The target is an SMI1/KNR4 family protein from Streptomyces.

Target sequence: MDDEQLLAAVAEILWPDLRDLDCREHGHASGHVCLPVSGRADLSNLVEALSDRYGEPLAGADRLPPLPLSEQVDWRYAWPFTDRWVSFGRTRQGEDAGPALLIAFRSTPVTEQLPAETSWLERLVAVTGWVPRSASQVDWAAVESRLGTRLPSDYKALVETFGHGLFDGFQYVSVPDDLIKNAESAARLGQAPWEPYPPFPASGGLVPWMSNEHEQGFHWITGGSDPDRWPVYVTGAEPGAGHRFDCTATEYLFRHLTDPKHPIPMPVDFRAHWFMDCSGNMELDATME

Starting minibinder sequence: MGIVNISVYAETKEELNELLEDLKKRFPEFTLEKKKRTFTGFKLSAVGEFEEPPEVVLKELRERYKDKYSIYAEASGDGKKPEALSIFRYRSR

Predicted starting complex, target first:
């Protein structure tokens, strides 16, 4: 299997609708798939290619999760993507340790054990396994000047921590350029889903900050002098059928992703969460016949 | 008379296939544009030209598919603002 075929196999096994992982290796239990990497000379290119696709991995013995075969394999890297780990390491067989690659189910992170003062942004990093980037700096003064308002501080931190991408391959937190475009175009739409609230910049108007492929809209109700106190408003199927949440954007997003009893839960109850970096080259959709 | 664009979301491949058959039967004006696997399930996109007014078409789509699928549809006619339908199927848990 060449590198292109290997990476395509990884991508296919990572789809969350694949519910069973069965290893064909002799004596291996279910819940993972081993991929053939033995005999490869240039493994640094593989690690780099996986990182380009799935983000920076968790690395180091004290940071890796429990993974299958850890008695036989010294796992070096783990990429969280979908409800799975992609894991790379070396076998522990004496002087001739070789490379190992597997994909395994992820456990749901135990966020209830985090200190009570842990921020919602830190909780989002924890449940996704995202390794925060050295962020591209955003000129927030320019963004806020163009938009005509200050923005919530947790939204700014969220954007700087994650960048452009999709939570659970689904929820798109708007990057600044899209935030501005969406706000500027909202007043031109004769849409019922925003009632009873006007579009921004009207007093108490809505600023959209998140959306998804189901065309669900997530907004701030603006007003007052402190953007950190803006409530979240999620539009419903009919005028006036939306839901108001008196919480910050990061709290809303965390609860929306993780709480199956949330009034507006995710459409699928994912067993683990991830952030899909859309600044890379990975194809996100698969066309069907 | 108007043009309707529709996106419908199914959780499983079986639901997507049932939806496709029902859409062909009940709304033959639609031409399928795409079927896609996504991380939340499956998406069907279609476009159709309808002789009925846009508000009638959107009402029929709502009545047929509410409580069954998540739907976004947008309909427009000559010189009129677009009209839209959004239905979200939430899991009951």
């Amino acid at each position: 299997m060449d590198d292109e075929q290997l990476l395509a196999a990884v991508a296919e096994i990572l789809w969350p609708d694949l519910r069973d992982l069965d290893c064909r290796e002799h004596g291996h239990a279910s819940g993972h798939v081993c991929l053939p990497v033995s005999g490869r000379a240039d493994l640094s290119n593989l690690v780099e290619a996986l990182s380009d696709r799935y983000g920076e991995p968790l690395a180091g013995a004290d940071r890796l999760p429990p993974l299958p075969l850890s008695e036989q394999v010294d796992w070096r890297y783990a990429w969280p993507f979908t409800d799975r780990w992609v894991s790379f390491g070396r076998t522990r067989q004496g002087e001739d340790a070789g490379p190992a690659l597997l994909i395994a189910f992820r456990s749901t992170p135990v966020t209830e054990q985090l200190p009570a003062e842990t921020s919602w942004l830190e909780r989002l990093v924890a449940v996704t396994g995202w390794v925060p980037r050295s962020a591209s700096q955003v000129d927030w003064a320019a963004v806020e000047s163009r938009l005509g308002t200050r923005l919530p501080s947790d939204y700014k931190a969220l954007v700087e921590t994650f960048g452009h991408g999709l939570f659970d391959g689904f929820q798109y937190v708007s990057v600044p350029d899209d935030l501005i475009k969406n706000a500027e175009s909202a007043a031109r739409l004769g849409q019922a889903p925003w009632e009873p609230y006007p579009p921004f910049p009207a007093s108490g108007g809505l600023v959209p900050w998140m959306s998804n492929e189901h065309e669900q809209g997530f907004h701030w109700i603006t007003g007052g002098s402190d953007p950190d106190r803006w409530p979240v408003y999620v539009t419903g199927a009919e005028p006036g059928a939306g839901h108001r949440f008196d919480c910050t954007a990061t709290e809303y997003l965390f609860r929306h992703l993780t709480d199956p009893k949330h009034p507006i839960p995710m459409p699928v109850d994912f067993r683990a969460h991830w952030f899909m970096d859309c600044s890379g080259n990975m194809e996100l959709d698969a066309t069907m016949e | 008379m108007g043009i309707v664009n529709i996106s419908v979301y199914a959780e499983t491949k079986e639901e997507l296939n049932e939806l496709l058959e029902d859409l062909k039967k009940r709304f033959p004006e639609f031409t399928l544009e795409k079927k896609k696997r996504t991380f939340t399930g499956f998406k069907l996109s279609a476009v159709g030209e309808f002789e009925e007014p846009p508000e009638v078409v959107l009402k029929e789509l709502r009545e047929r598919y509410k409580d069954k699928y998540s739907i976004y549809a947008e309909a427009s006619g000559d010189g009129k603002k677009p009209e839209a339908l959004s239905i979200f199927r939430y899991r009951s848990r």

All structures and outcomes here are computed predictions, untested by experiment.

## Mutant 1

We begin with p.Tyr9Arg + p.Arg37Val + p.Arg62Asn. Binder Tyr9 contacts target Glu213 and His214. Binder Arg37 forms salt bridges with target Glu12 and Asp17, and binder Arg62 with target Glu238.

After these edits, the binder is predicted to hold on far more loosely than the starting design, which remains our baseline. No reliable pose emerges, but lost charge pairing is a plausible cause.

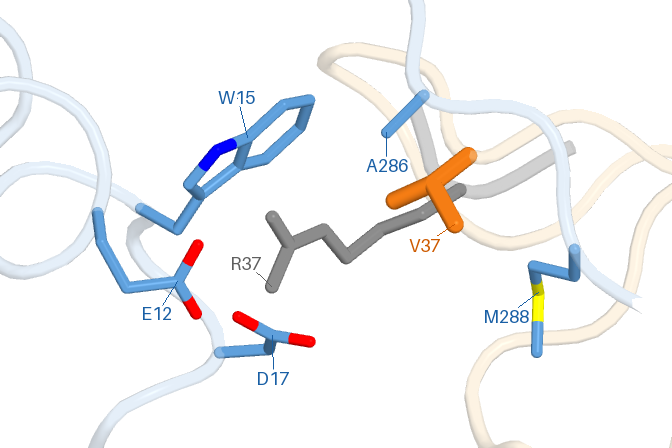
Edit p.Arg37Val overlaid on the baseline pose, with the old side chain gray, the new orange, and target residues including Glu12, Trp15 and Asp17 blue. Each close-up shows one of several predicted models, with close polar atoms joined by dashes; the text follows the consensus of the predictions, so the two can differ.

## Mutant 2

Next comes p.Lys35His + p.Phe39Arg. Binder Lys35 pairs backbones with target Met288, while binder Phe39 nestles among target residues including Trp15, Phe81, Trp274 and Met276.

At first pass, the pair seems to hurt predicted binding badly. The pose is uncertain, though a charged arginine probably suits this hydrophobic pocket poorly.

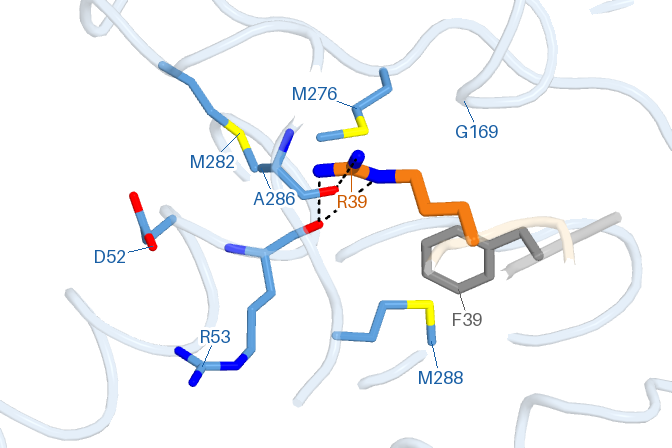
Edit p.Phe39Arg, shown with target Gly169, Met276 and Met282.

## Mutant 3

In p.Leu19Ile + p.Pro54Val + p.Phe88Tyr, the first two positions lie in binder helices without steady target contact. The binder's loop residue Phe88 rests against target His214, Glu215 and Gln216.

This variant is predicted to bind better and becomes the baseline. Binder Tyr88 hydrogen-bonds to the backbone of target Glu215, and binder Glu74 gains a salt bridge to target Arg188. The helix positions still make no steady contact, so tyrosine is the likeliest contributor, though it is not tested alone.

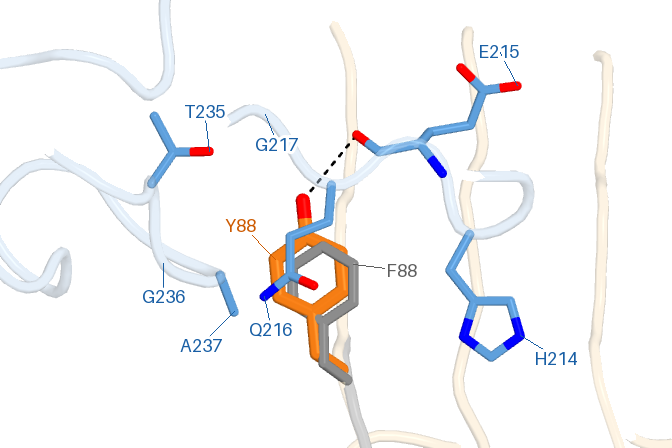
Edit p.Phe88Tyr, shown with target Glu215, Gln216 and Gly236.

## Mutant 4

Consider p.Pro82Val + p.Ser86Leu. Binder Pro82, in a loop, shares a backbone hydrogen bond with target Gly190; binder Ser86, on the following strand, grazes target Ala237.

The prediction classes this mutant as affinity-reducing. Binder Val82 loses the bond, and Leu86 makes only glancing contacts. Proline's rigidity may help position the loop.

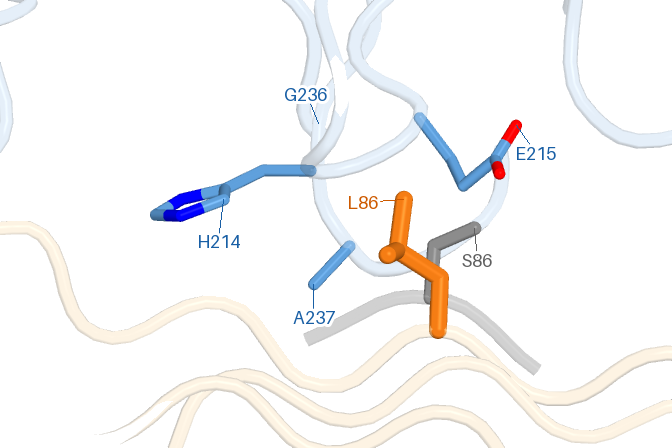
Edit p.Ser86Leu, shown with target His214, Glu215 and Ala237.

## Mutant 5

Two loops change in p.Thr40Ser + p.Tyr90Arg. Binder Thr40 hydrogen-bonds to target Glu213 and touches Phe170, Pro267 and Val268. Binder Tyr90 hydrogen-bonds to target Gln216 and leans on Pro267.

We annotate this one as probably a worse binder, going by the prediction. Binder Ser40 keeps its hydrogen bond but loses target Val268, and binder Arg90 finds no stable partner. Removing a methyl group and a ring likely costs packing.

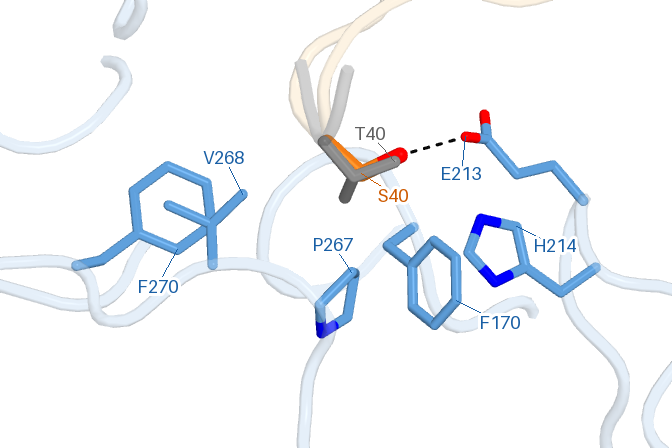
Edit p.Thr40Ser, shown with target Phe170, Glu213 and Pro267.

## Mutant 6

Now take p.Glu83His + p.Arg91Ile. In the baseline, the binder's strand residue Glu83 just brushes target Gln191, and its loop residue Arg91 has no lasting contact.

With these edits, the modelled binder holds on far more tightly, and this becomes the baseline. Binder His83 lies against target Gly190 and Gln191, and binder Ala84 pairs backbones with that glutamine. Binder Ile91 meets target Gly236, Ala237 and Ile264, a nonpolar patch that plausibly prefers isoleucine to arginine. Either edit could drive the gain.

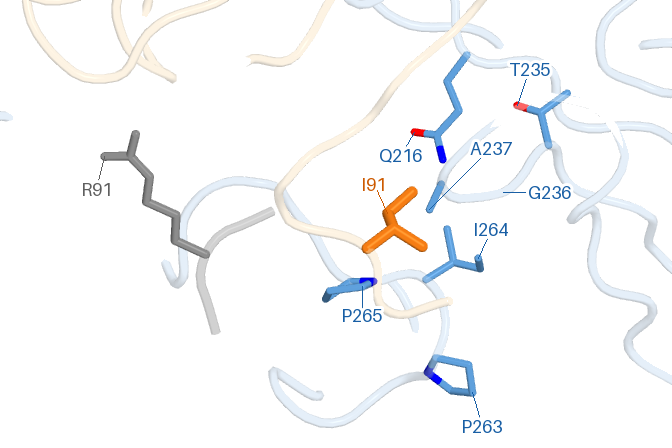
Edit p.Arg91Ile with target Gly236, Ala237 and Ile264, the old binder overlaid on the new pose.

## Mutant 7

The edits are p.Lys81Thr + p.Ser86Ile + p.Ser92Ile. Binder Lys81 hydrogen-bonds to the backbone of target Ala187 and runs along Arg188 to Gly190. Binder Ser86 touches target Pro193, while binder Ser92 hardly reaches the target.

The variant is expected to bind far worse. Binder Thr81 retains only target Leu189, perhaps because it lacks lysine's reach, and neither isoleucine adds a contact.

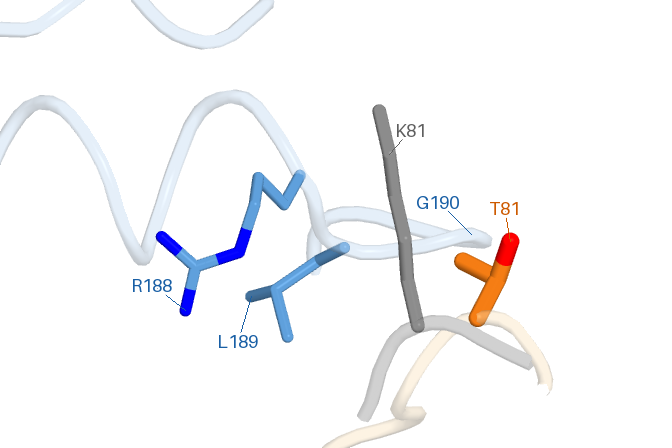
Edit p.Lys81Thr with target Arg188, Leu189 and Gly190, the old binder overlaid on the new pose.

## Mutant 8

Turn to p.Tyr72Lys + p.Tyr88Met + p.Ile91Tyr. Binder Tyr72 touches target Glu215, binder Tyr88 hydrogen-bonds to the target backbone from His214 to Gln216, and binder Ile91 covers its nonpolar patch.

Its computed classification is strongly affinity-reducing. Binder Lys72 keeps its contact, but Met88 loses the hydrogen bonds, and Tyr91 moves to target His214 and Gln216. Either loop change could explain the decline.

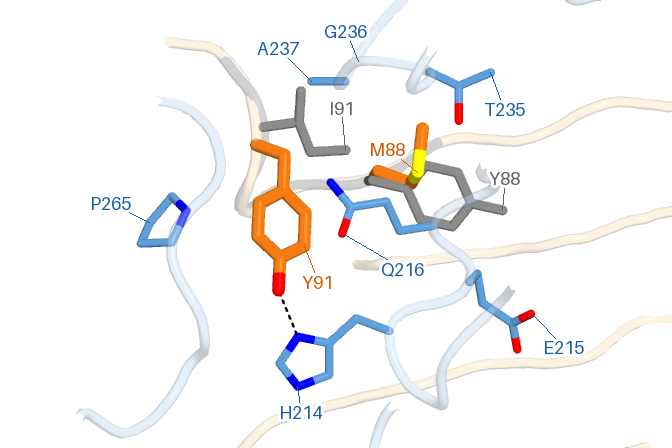
Edits p.Tyr88Met + p.Ile91Tyr with target His214, Gln216 and Gly236, the old binder overlaid on the new pose.

## Mutant 9

In p.Thr40Ser + p.Leu44Ile + p.Tyr90Arg, binder Leu44 starts without steady contact. Binder Thr40 bonds to target Glu213 and touches Phe170, Pro267 and Phe270. Binder Tyr90 now bonds to target His214 and lies against Met266 and Pro267.

The prediction marks this as probably a much worse binder. The pose shifts, binder Ser40 loses target Phe270, and neither Ile44 nor Arg90 of the binder engages. Poorer packing around target Pro267 may be responsible.

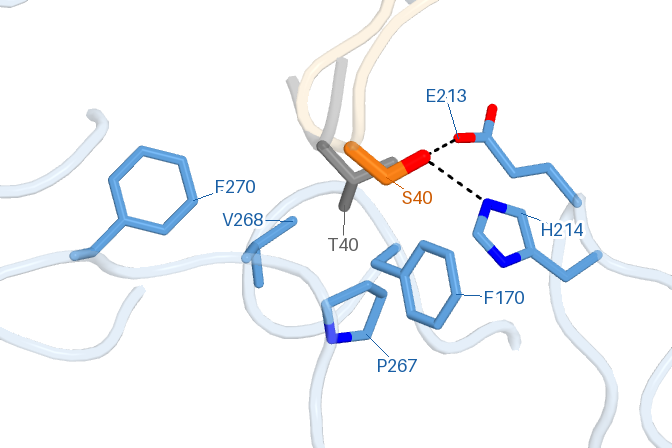
Edit p.Thr40Ser, shown with target Glu213, His214 and Phe270.

## Mutant 10

With p.Thr40Leu + p.Tyr88Thr, we edit the binder residues that hydrogen-bond to target Glu213 and to the target backbone just beyond it.

After these edits, the predicted grip is far looser than the baseline's. Binder Leu40 keeps the nonpolar contacts but cannot bond to target Glu213. Binder Thr88 bonds to target His214 yet loses tyrosine's backbone network. These polar losses probably matter.

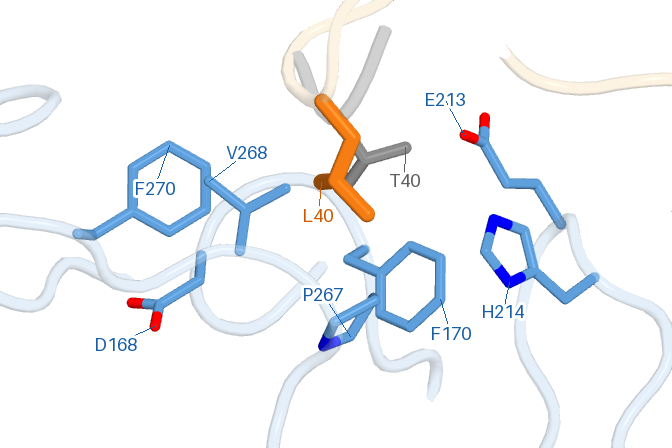
Edit p.Thr40Leu, shown with target Phe170, Glu213 and Val268.

## Mutant 11

Next is p.Lys35Gln + p.Phe42Tyr + p.Ser86Glu. The binder's strand residues Lys35 and Phe42 both contact target Met288, and binder Ser86 sits against target Pro193.

A quick look suggests that predicted binding suffers greatly. Binder Glu86 adds a hydrogen bond to target Thr235, but binder Gln35 and Tyr42 both disengage. Loosening the hold on the target's tail may outweigh the new bond.

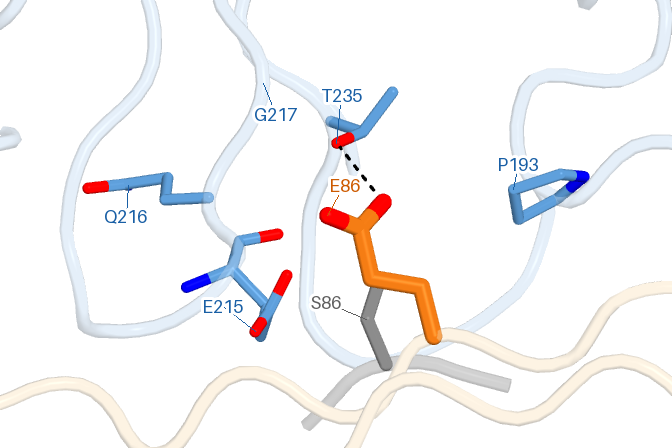
Edit p.Ser86Glu, shown with target Pro193 and Thr235.

## Mutant 12

The pair p.Tyr9Phe + p.Thr40Ser removes a hydroxyl and a methyl group. Binder Tyr9 hydrogen-bonds to the backbone of target His214; binder Thr40 contacts target Phe170, Glu213, Pro267 and Phe270.

This variant is modelled to bind worse. Binder Phe9 loses the hydrogen bond, while Ser40 gains polar contacts but leaves both target phenylalanines. Either small group could matter.

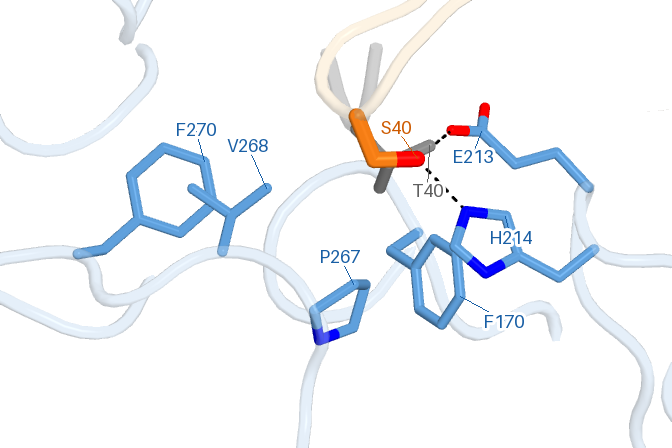
Edit p.Thr40Ser, shown with target Phe170, Glu213 and Phe270.

## Mutant 13

Here p.Thr40Ser + p.Tyr90Arg returns on the current baseline, where both original binder residues touch target Pro267.

The pair is predicted to be strongly affinity-reducing. The pose shifts, binder Ser40 loses target Phe270, and binder Arg90 bonds instead to the backbone of target Pro260 and His262. Lost packing is again a likely cause, and the drop in mutant 9 evidently does not require p.Leu44Ile.

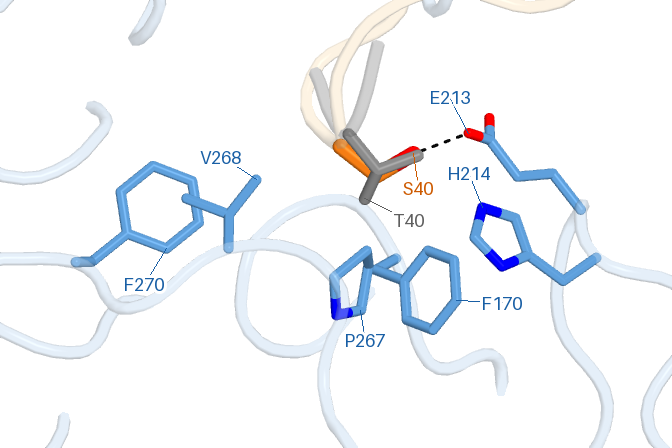
Edit p.Thr40Ser, shown with target Glu213, Pro267 and Phe270.

## Mutant 14

Consider p.Thr38Asn + p.Phe42Met + p.Tyr88Asn. Binder Thr38 hydrogen-bonds to target Glu213, binder Phe42 touches target Met288, and binder Tyr88 engages target His214 to Gln216.

Our annotation from the prediction is probably a far worse binder. Without a trustworthy pose, contacts cannot tell us which edit is responsible.

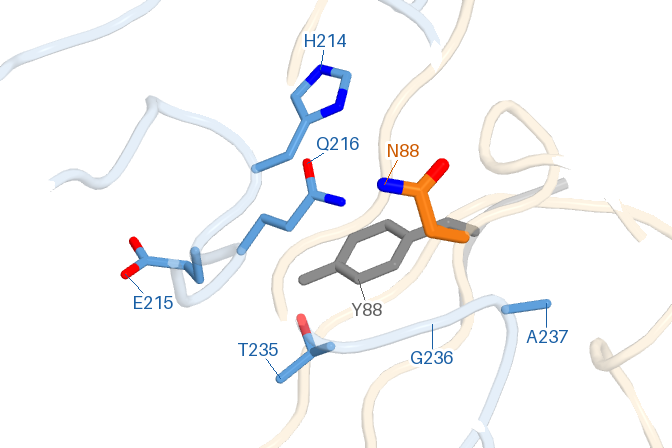
Edit p.Tyr88Asn overlaid on the baseline pose, with target His214, Glu215 and Gln216.

## Mutant 15

In p.Tyr9Val + p.Lys35Phe + p.Thr38Gly, the original binder residues hydrogen-bond to target His214, Met288 and Glu213, respectively.

Once edited, the binder is expected to hold on far more loosely than the baseline. Those bonds disappear, the pose moves, and binder Arg37 loses target Glu12 and Trp15. Glycine's flexibility may help unsettle its neighbours.

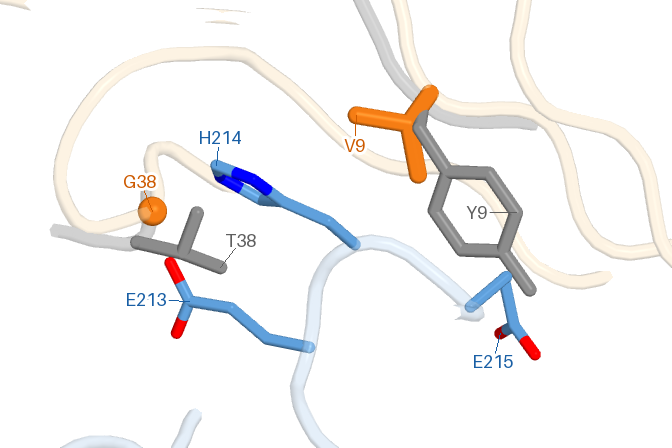
Edits p.Tyr9Val + p.Thr38Gly with target Glu213, His214 and Glu215, the old binder overlaid on the new pose.

## Mutant 16

Take p.Thr40Leu + p.Pro82Leu + p.Tyr90Leu. The original binder residues hydrogen-bond to target Glu213, Gly190 and His214, respectively.

On a quick reading, these edits seem to hurt predicted binding severely. In a shifted pose, binder Leu40 keeps only nonpolar contacts, while Leu82 and Leu90 have no steady partners. Hydrophobic bulk apparently cannot replace the original shapes and bonds.

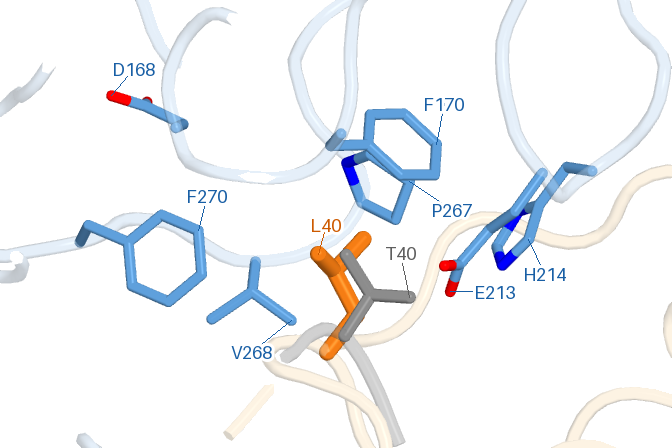
Edit p.Thr40Leu, shown with target Phe170, Pro267 and Phe270.

## What this target wants

The best design is mutant 6, carrying p.Leu19Ile + p.Pro54Val + p.Glu83His + p.Phe88Tyr + p.Arg91Ile. It is predicted to bind far better than the start, with a confidently modelled interface.

Final sequence: MGIVNISVYAETKEELNEILEDLKKRFPEFTLEKKKRTFTGFKLSAVGEFEEPVEVVLKELRERYKDKYSIYAEASGDGKKPHALSIYRYISR

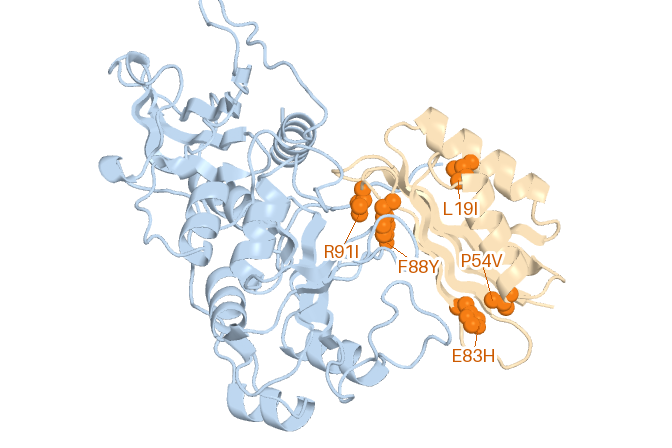
The final complex, with the target pale blue, the binder pale orange, and side chains that differ from the start as orange spheres.

Because edits always come in groups, preferences at single positions are inferences. The predictions favor an aromatic binder Phe39 in the hydrophobic pocket and a positive Arg37 beside target Glu12 and Asp17, with binder Lys35 and Phe42 holding target Met288. Around target Glu213 to Gln216, they favor side chains that both pack and hydrogen-bond: binder Tyr9, Thr38, Thr40, Tyr88 and Tyr90. They also favor binder Lys81, Pro82 and His83 along target Ala187 to Gln191, and an aliphatic binder Ile91 against target Ile264.

The predictions argue against putting charge in the hydrophobic pocket, replacing the interface tyrosines or enlarging binder Ser86. At binder position 40, serine gives up packing and leucine gives up a hydrogen bond, so the predictions favor threonine, which supplies both.